The target is the cell division protein ZapA from Pseudomonadota.

Target sequence: MSNTSLGAELQQLSYSLEILIIKEPDIDRKEQLREKLQKVLNIIRELVDANVLAATQEYTKARESVEQVNAKILVAIQDLAKVAETINNVSKALDILEKLLKAAKP

Starting nanobody, numbered sequentially rather than by an antibody scheme: QVQLQESGGGLVQAGGSLRLSCAASGSISSNPVMTWYRQAPGKQREWVATMLPKGQLVYASSVEGRFTLSRDNAKNTVYLQMNSLKPEDTAVYYCNLYQDFQRYWGQGTQVTVSS

A model of the two together, with the target as the first chain:
Amino acid sequence: MSNTSLGAELQQLSYSLEILIIKEPDIDRKEQLREKLQKVLNIIRELVDANVLAATQEYTKARESVEQVNAKILVAIQDLAKVAETINNVSKALDILEKLLKAAKP
Amino acid sequence: QVQLQESGGGLVQAGGSLRLSCAASGSISSNPVMTWYRQAPGKQREWVATMLPKGQLVYASSVEGRFTLSRDNAKNTVYLQMNSLKPEDTAVYYCNLYQDFQRYWGQGTQVTVSS
């Protein structure tokens, strides 16, 4: 069972998405992945600015969600048939990250 | 304040092998992303291989099965073992380290594969 920080999981997410973008031959799916990566990068910047506290329930849910998506991206890198499902899973993780961000802001 | 030092490039005949090293110094996190890129004359920089923060190794299709990443954590050094080299592998190879959302580049090392 991993005890990695949310920051480490987000770093993995951003780089593994870049690799998936490189490997994905379909232009529409490649563009969808780029859009998700941009949203991930934007929310990382906002989370850093908000000084998110690691001990909250929202932090724990976000870390676990990103960890699960990271595992799915690694599968998709090996099997590109999984990319469409993976795009949906990234979207769900982004929703959870948005909730974390809202909880950290007044 | 991270510095990367590449080494191990050179001239080799087709079918031969080389091992590239990328030594990192300075404030290195426990799980940086280590990547090799290459750039041949007149071409865009091409991704070669990445060691992800959790230790997973991913390779470009053009090198998979021939190139192998490894890491010596005690030396903060990543290696690229290049076997079965082809003239198409001729390029300047660059090491990249990504940590704390910042990127660091090495100076590059020339690999030349003669036929």
């Amino acid at each position: 069972m991993s005890n990695t920080s949310l920051g480490a999981e987000l770093q993995q997410l951003s780089y593994s998405l870049e690799i998936l973008i490189i490997k994905e031959p379909d232009i529409d799916r490649k563009e969808q992945l780029r859009e998700k990566l941009q949203k991930v990068l934007n929310i990382i910047r906002e989370l850093v600015d908000a000084n998110v506290l690691a001990a909250t329930q929202e932090y724990t849910k976000a870390r676990e969600s990103v960890e699960q998506v990271n595992a799915k991206i690694l599968v998709a890198i090996q099997d590109l048939a999984k990319v469409a499902e993976t795009i949906n899973n990234v979207s769900k993780a982004l929703d959870i990250l948005e909730k974390l961000l809202k909880a950290a802001k007044p | 304040q991270v510095q990367l030092q590449e080494s191990g490039g050179g001239l080799v005949q087709a079918g031969g092998s080389l091992r590239l090293s990328c030594a990192a110094s300075g404030s290195i996190s426990s799980n940086p992303v280590m990547t090799w890129y290459r750039q041949a004359p007149g071409k865009q920089r091409e991704w070669v291989a990445t060691m992800l923060p959790k230790g997973q190794l991913v390779y470009a299709s053009s090198v998979e099965g021939r190139f192998t990443l490894s890491r010596d954590n005690a030396k903060n050094t990543v290696y690229l073992q290049m076997n079965s080299l082809k003239p198409e592998d001729t390029a300047v190879y660059y090491c990249n380290l990504y940590q704390d959302f910042q990127r660091y580049w090495g100076q590059g090392t020339q690999v030349t594969v003669s036929s």

All structures and effects described here are predictions from a structural model, and none has been verified by measurement.

The first mutant, L52S in the nanobody's CDR2, is strongly disfavored by the calculation. In the starting design, L52 lies against Y15 and S16 on a target helix, whereas with serine no reliable complex emerges. A small polar side chain probably leaves too much of this surface uncovered. The starting design remains the template, the best design so far and the one from which each mutant is made and against which it is judged.

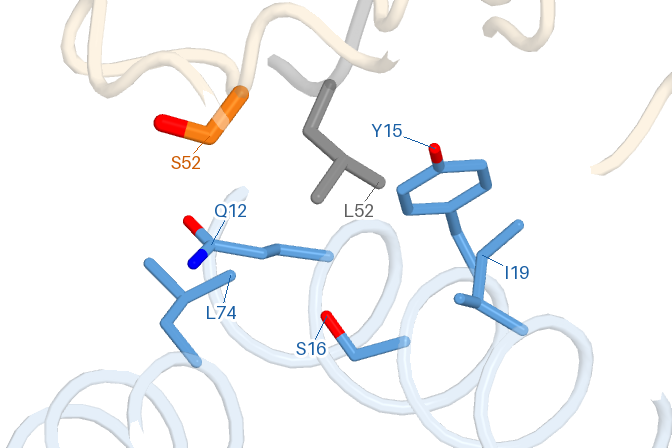
L52S near target Q12, Y15, S16, I19 and L74, with the old side chain gray, the new one orange and target residues blue. The close-ups each come from a single predicted structure, whose polar contacts are dashed; the discussion ignores those that don't recur across predictions.

The calculation strongly disfavors P53S/R103I. In the template, P53 of CDR2 rests on target Q11 and Q12, and R103 of CDR3 forms a salt bridge with target E18. The mutant removes a nonpolar ring and a positive charge together, and its placement is too uncertain to show which matters more.

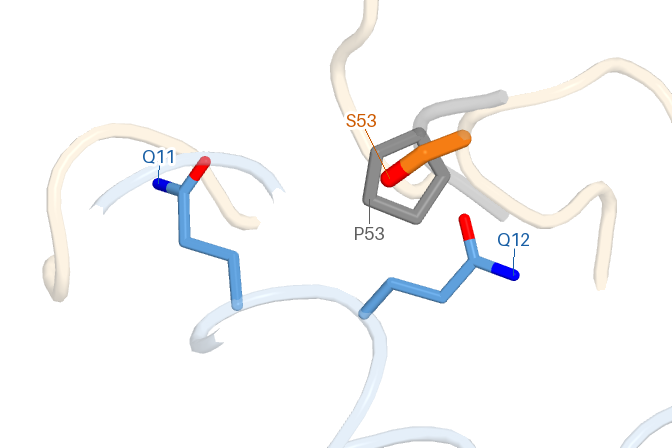
P53S beside target Q11 and Q12.

V58R, in CDR2, is also strongly disfavored. Valine contacts the hydrophobic target residues I19 and I77. Arginine gives up I19, reaches L74 and Q78, and hydrogen bonds to the backbone of L74. Meanwhile, binder residues 52 to 54 lose contacts with target S16, Q11 and Q12, suggesting that the long, charged side chain unsettles the loop.

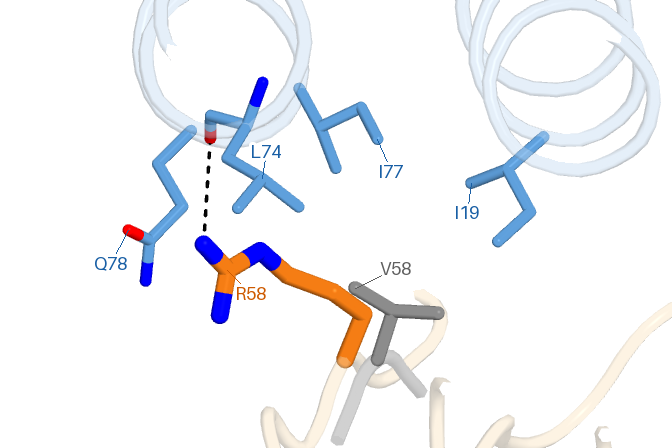
V58R among target I19, L74, I77 and Q78.

L52N/Y59L is heavily disfavored and yields no dependable binding geometry. Binder Y59, in CDR2, only grazes target K23, while L52 covers target Y15 and S16. Given the result with serine, the polar residue at 52 is the likelier cause, although the mutations are not separated.

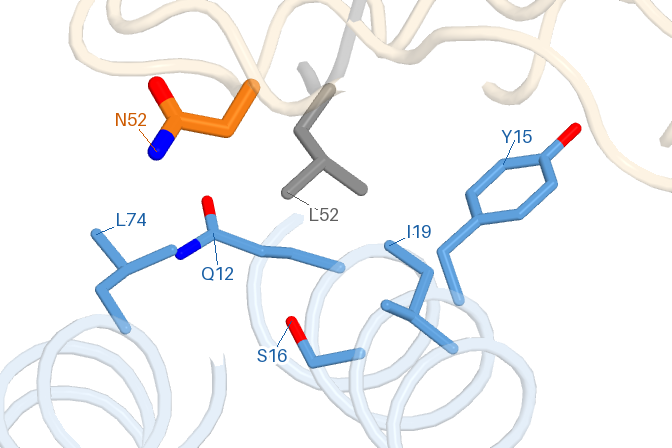
L52N with target Q12, Y15, S16, I19 and L74.

Y59D is disfavored by the calculation. Aspartate, like tyrosine, makes only marginal contact with target K23, and no salt bridge forms. Elsewhere, binder L52 loses target Y15 and S16, and binder P53 loses target Q11, despite small gains in CDR3. The effect appears indirect, since the contacts at 59 do not explain it.

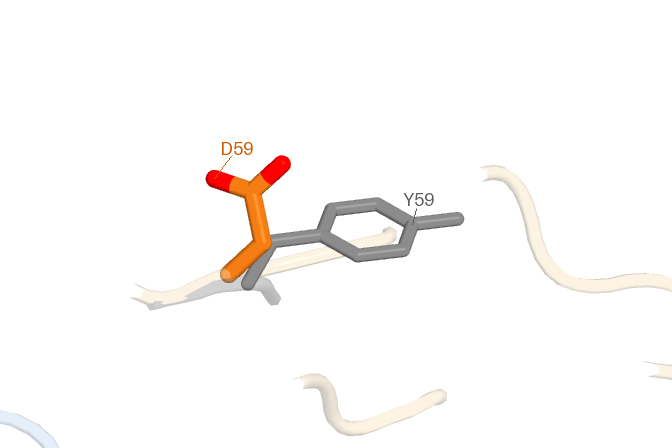
Y59D, with no target residue close enough to be drawn.

Y98R, in CDR3, is favored and becomes the template. Tyrosine lies against target Y15 and makes a backbone hydrogen bond to target Q11. Arginine loses that bond but keeps the Y15 contact and adds a salt bridge to target E18, while binder P53 also reaches Y15. Arginine plausibly suits the site because its long chain can lie along an aromatic ring while its tip meets a carboxylate.

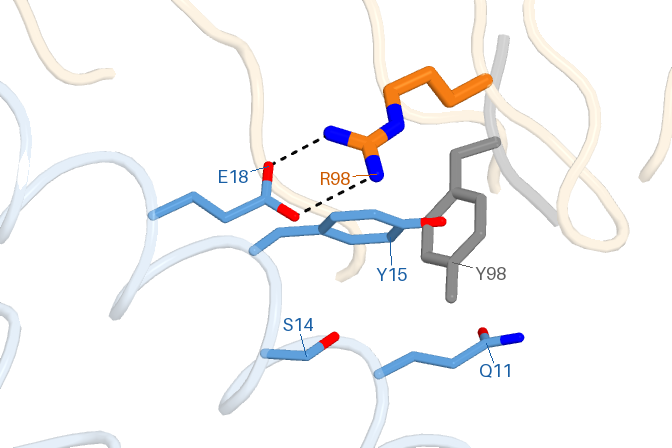
Y98R beside target Q11, S14, Y15 and E18.

The calculation disfavors R98F/D100N. Phenylalanine retains target Y15 and recovers the backbone bond to target Q11, but cannot pair with target E18. Nearby in CDR3, D100 has no persistent contact and asparagine only brushes Q11. The result is consistent with a preference for positive charge at 98, so arginine stays.

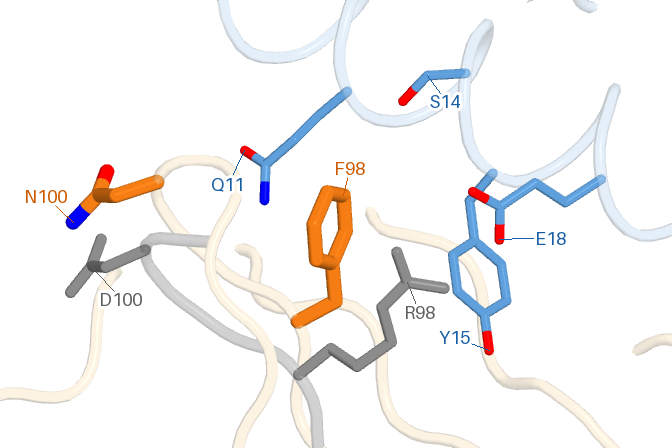
R98F/D100N with target Q11, S14, Y15 and E18.

L52S/R103Y is strongly disfavored, and the nanobody cannot be placed with confidence. In this template, L52 spans target Q12, Y15, S16 and I19, whereas R103 hardly meets target E18. Serine at 52 has already had this effect alone and could account for it here, so little is learned about tyrosine at 103.

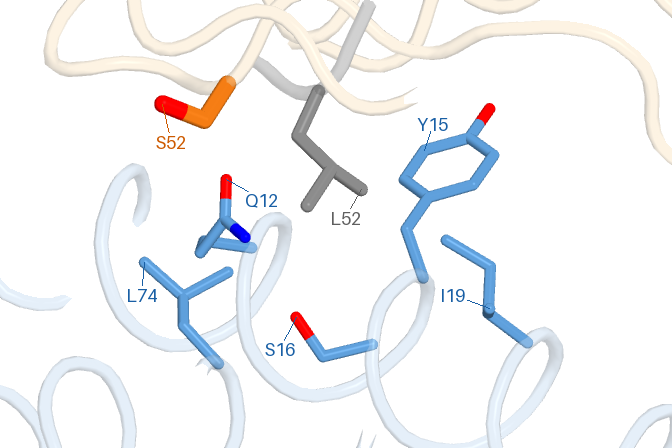
L52S against target Q12, Y15, S16, I19 and L74.

For T50A/K54E, both in CDR2, the calculation is strongly unfavorable and finds no trustworthy complex. Binder T50 contacts target I19, and K54 forms a salt bridge with target E9 and a backbone hydrogen bond to target Q12. Glutamate would face the acidic E9 and E67 of the target, making repulsion a reasonable explanation, though the shorter side chain at 50 may contribute.

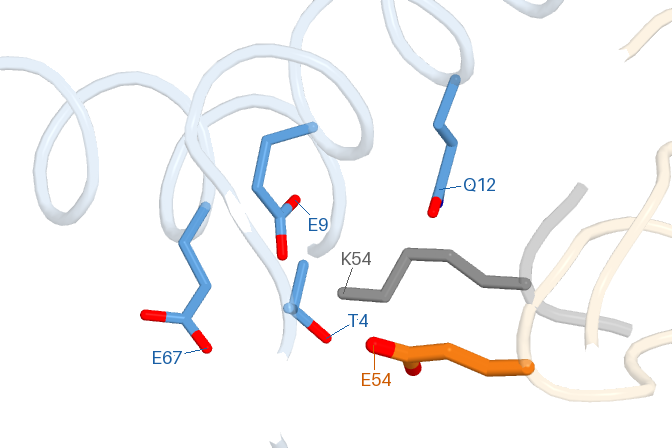
K54E near target T4, E9, Q12 and E67.

V33I/L52F is favored by the calculation and is carried forward. In CDR1, isoleucine extends valine's contact with target Y15 to Q11 and Q12. Phenylalanine keeps the contacts of L52 and also reaches target L74. Binder T35 and Y37 now hydrogen bond to target Y15, and binder T50 lies against it, although P53 and K54 lose some contacts. The larger nonpolar side chains seem to fill the space around Y15 better, but the credit belongs to the pair.

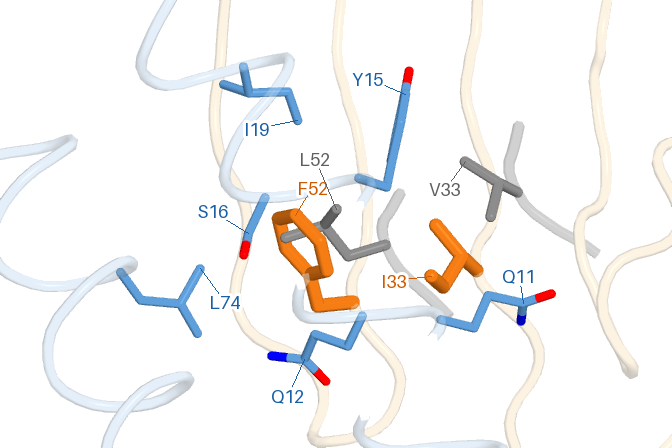
V33I/L52F around target Q11, Q12, Y15, S16, I19 and L74.

The calculation favors P53I/D100N, which becomes the new template. Proline by now has only a glancing contact with target Q12. Isoleucine covers target T4, A8, E9 and Q12 and makes a backbone hydrogen bond to Q12; unlike proline, it has an amide hydrogen to offer. At 100, asparagine loses the backbone bond that aspartate makes to target Q11 in the preceding template. The contacts point to I53 as the source of the gain, though it is not tested alone.

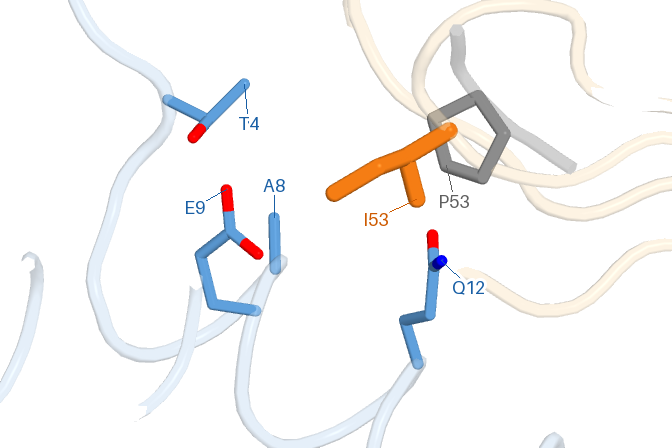
P53I with target T4, A8, E9 and Q12.

I33L/F52I is strongly disfavored. Leucine at 33 loses target Q12, and isoleucine at 52 keeps Q12 and L74 but loses Y15 and S16. Both replacements are hydrophobic, so shape and reach appear to matter as well as polarity. The salt bridge from binder R98 to target E18, missing in the current template, returns without rescuing the mutant.

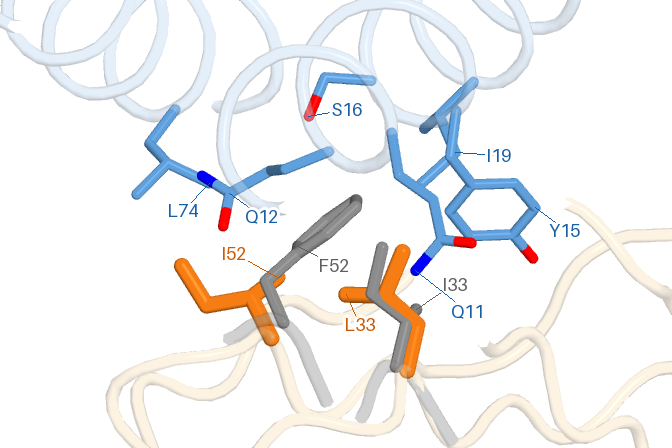
I33L/F52I among target Q11, Q12, Y15, S16, I19 and L74.

Y59I/F101Y is disfavored by the calculation. In CDR3, F101 sits among target G7, L10, Q11 and I44. Tyrosine adds a hydrogen bond to the backbone of G7 but loses the packing against G7 and L10, perhaps because its hydroxyl shifts the ring in a largely nonpolar site. Position 59 trades a faint contact with target K23 for one with Q78, and may share responsibility.

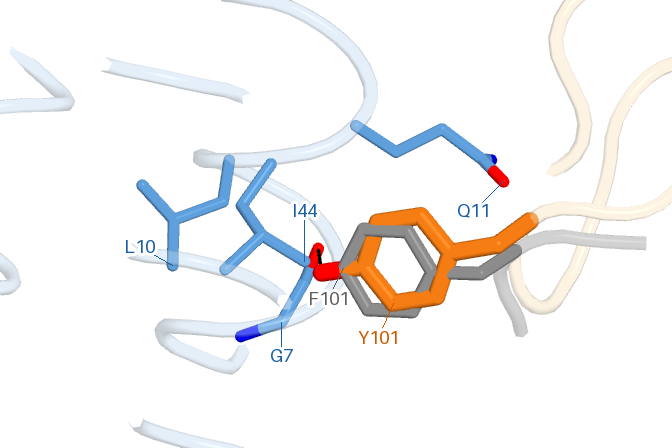
F101Y beside target G7, L10, Q11 and I44.

The calculation strongly disfavors T35L/F101I. T35, in CDR1, both touches and hydrogen bonds to target Y15, whereas leucine has no hydroxyl and makes no lasting contact. Isoleucine at 101 merely skims target Q11 and V48, giving up the packing and the backbone bond of phenylalanine. Either loss could explain the result.

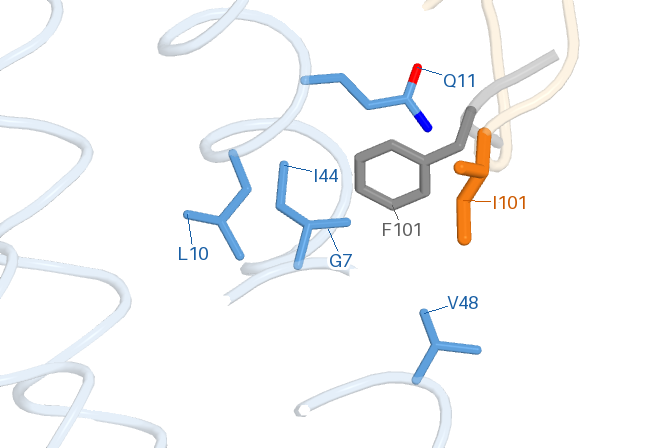
F101I near target G7, L10, Q11, I44 and V48.

I53N/Y59F is disfavored. Asparagine hydrogen bonds to the backbone of target A8 but gives up isoleucine's broad contact with target T4, A8, E9 and Q12, along with its backbone bond to Q12. Phenylalanine at 59 remains at the fringe of target K23. The new polar bond probably does not repay the lost coverage.

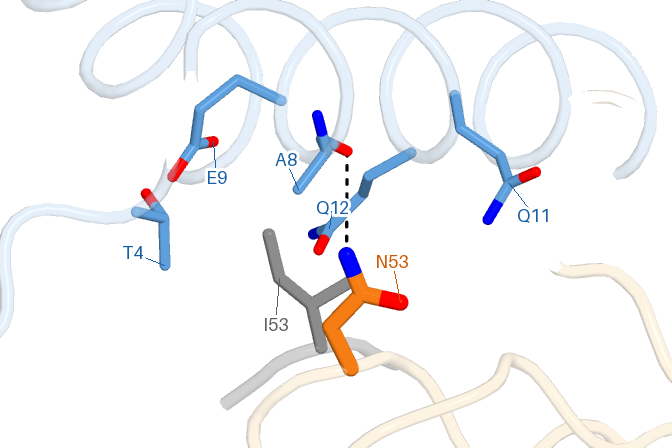
I53N with target T4, A8, E9, Q11 and Q12.

F52Y/I53N is strongly disfavored by the calculation. Tyrosine hydrogen bonds to target S16 but no longer lies against target Y15, and asparagine scarcely reaches target A8 and Q12. Binder R98 regains target E18 but loses its backbone bond to Q11. The penalty exceeds that of I53N/Y59F, suggesting that a hydroxyl at 52 carries its own cost.

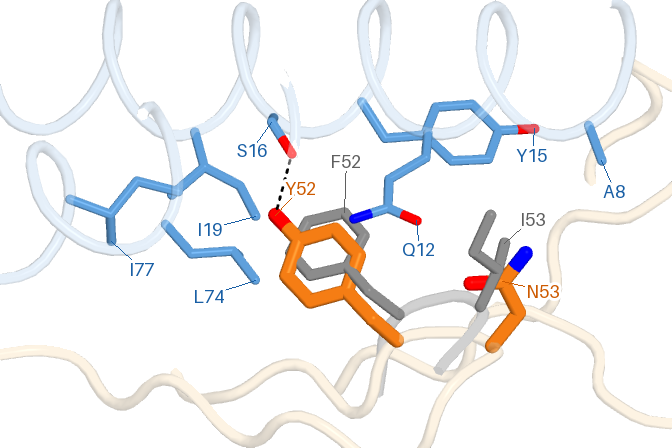
F52Y/I53N among target A8, Q12, Y15, S16, I19, L74 and I77.

The best design overall is therefore V33I/L52F/P53I/Y98R/D100N. The calculation strongly favors it over the starting nanobody and predicts its interface with confidence.

Final sequence: QVQLQESGGGLVQAGGSLRLSCAASGSISSNPIMTWYRQAPGKQREWVATMFIKGQLVYASSVEGRFTLSRDNAKNTVYLQMNSLKPEDTAVYYCNLRQNFQRYWGQGTQVTVSS

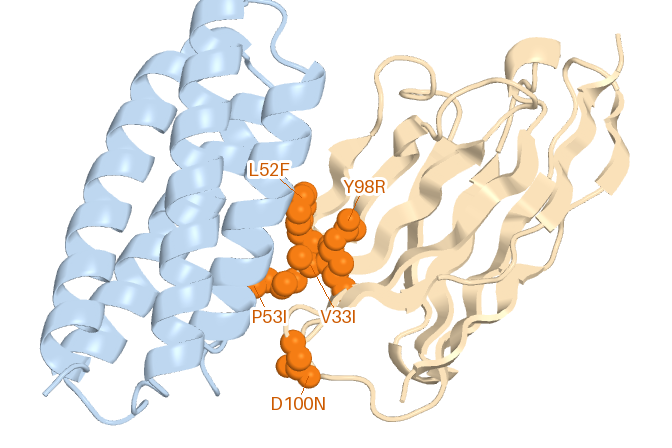
The final complex, with the target pale blue, the binder pale orange and the side chains that differ from the start as orange spheres.

Against ZapA, the predictions favor close coverage of the helix bearing Q11, Q12, Y15 and S16. Target Y15 is central: binder I33, T50, F52 and R98 lie against it, while binder T35 and Y37 supply hydrogen bonds. The preferred binder has phenylalanine at 52, spanning target Y15 and L74, and isoleucine at 33 and 53. Another phenylalanine at 101 fills the site formed by target G7, L10, Q11 and I44. At the edge, binder W47, Q56 and V58 cover target I19, L74 and I77, respectively, and a small nonpolar residue is preferred to arginine at 58.

The predictions also favor positive charge at binder position 54, facing target E67, and at 98, near target E18, although the latter salt bridge does not persist in the final design. They argue against small or polar residues at 52 and 53, an acid at 54, and replacing T35, F101 or even the peripheral Y59, bearing in mind that most of these changes are tested in pairs. Above all, the mutants that gain a side-chain hydrogen bond while giving up established packing are consistently disfavored.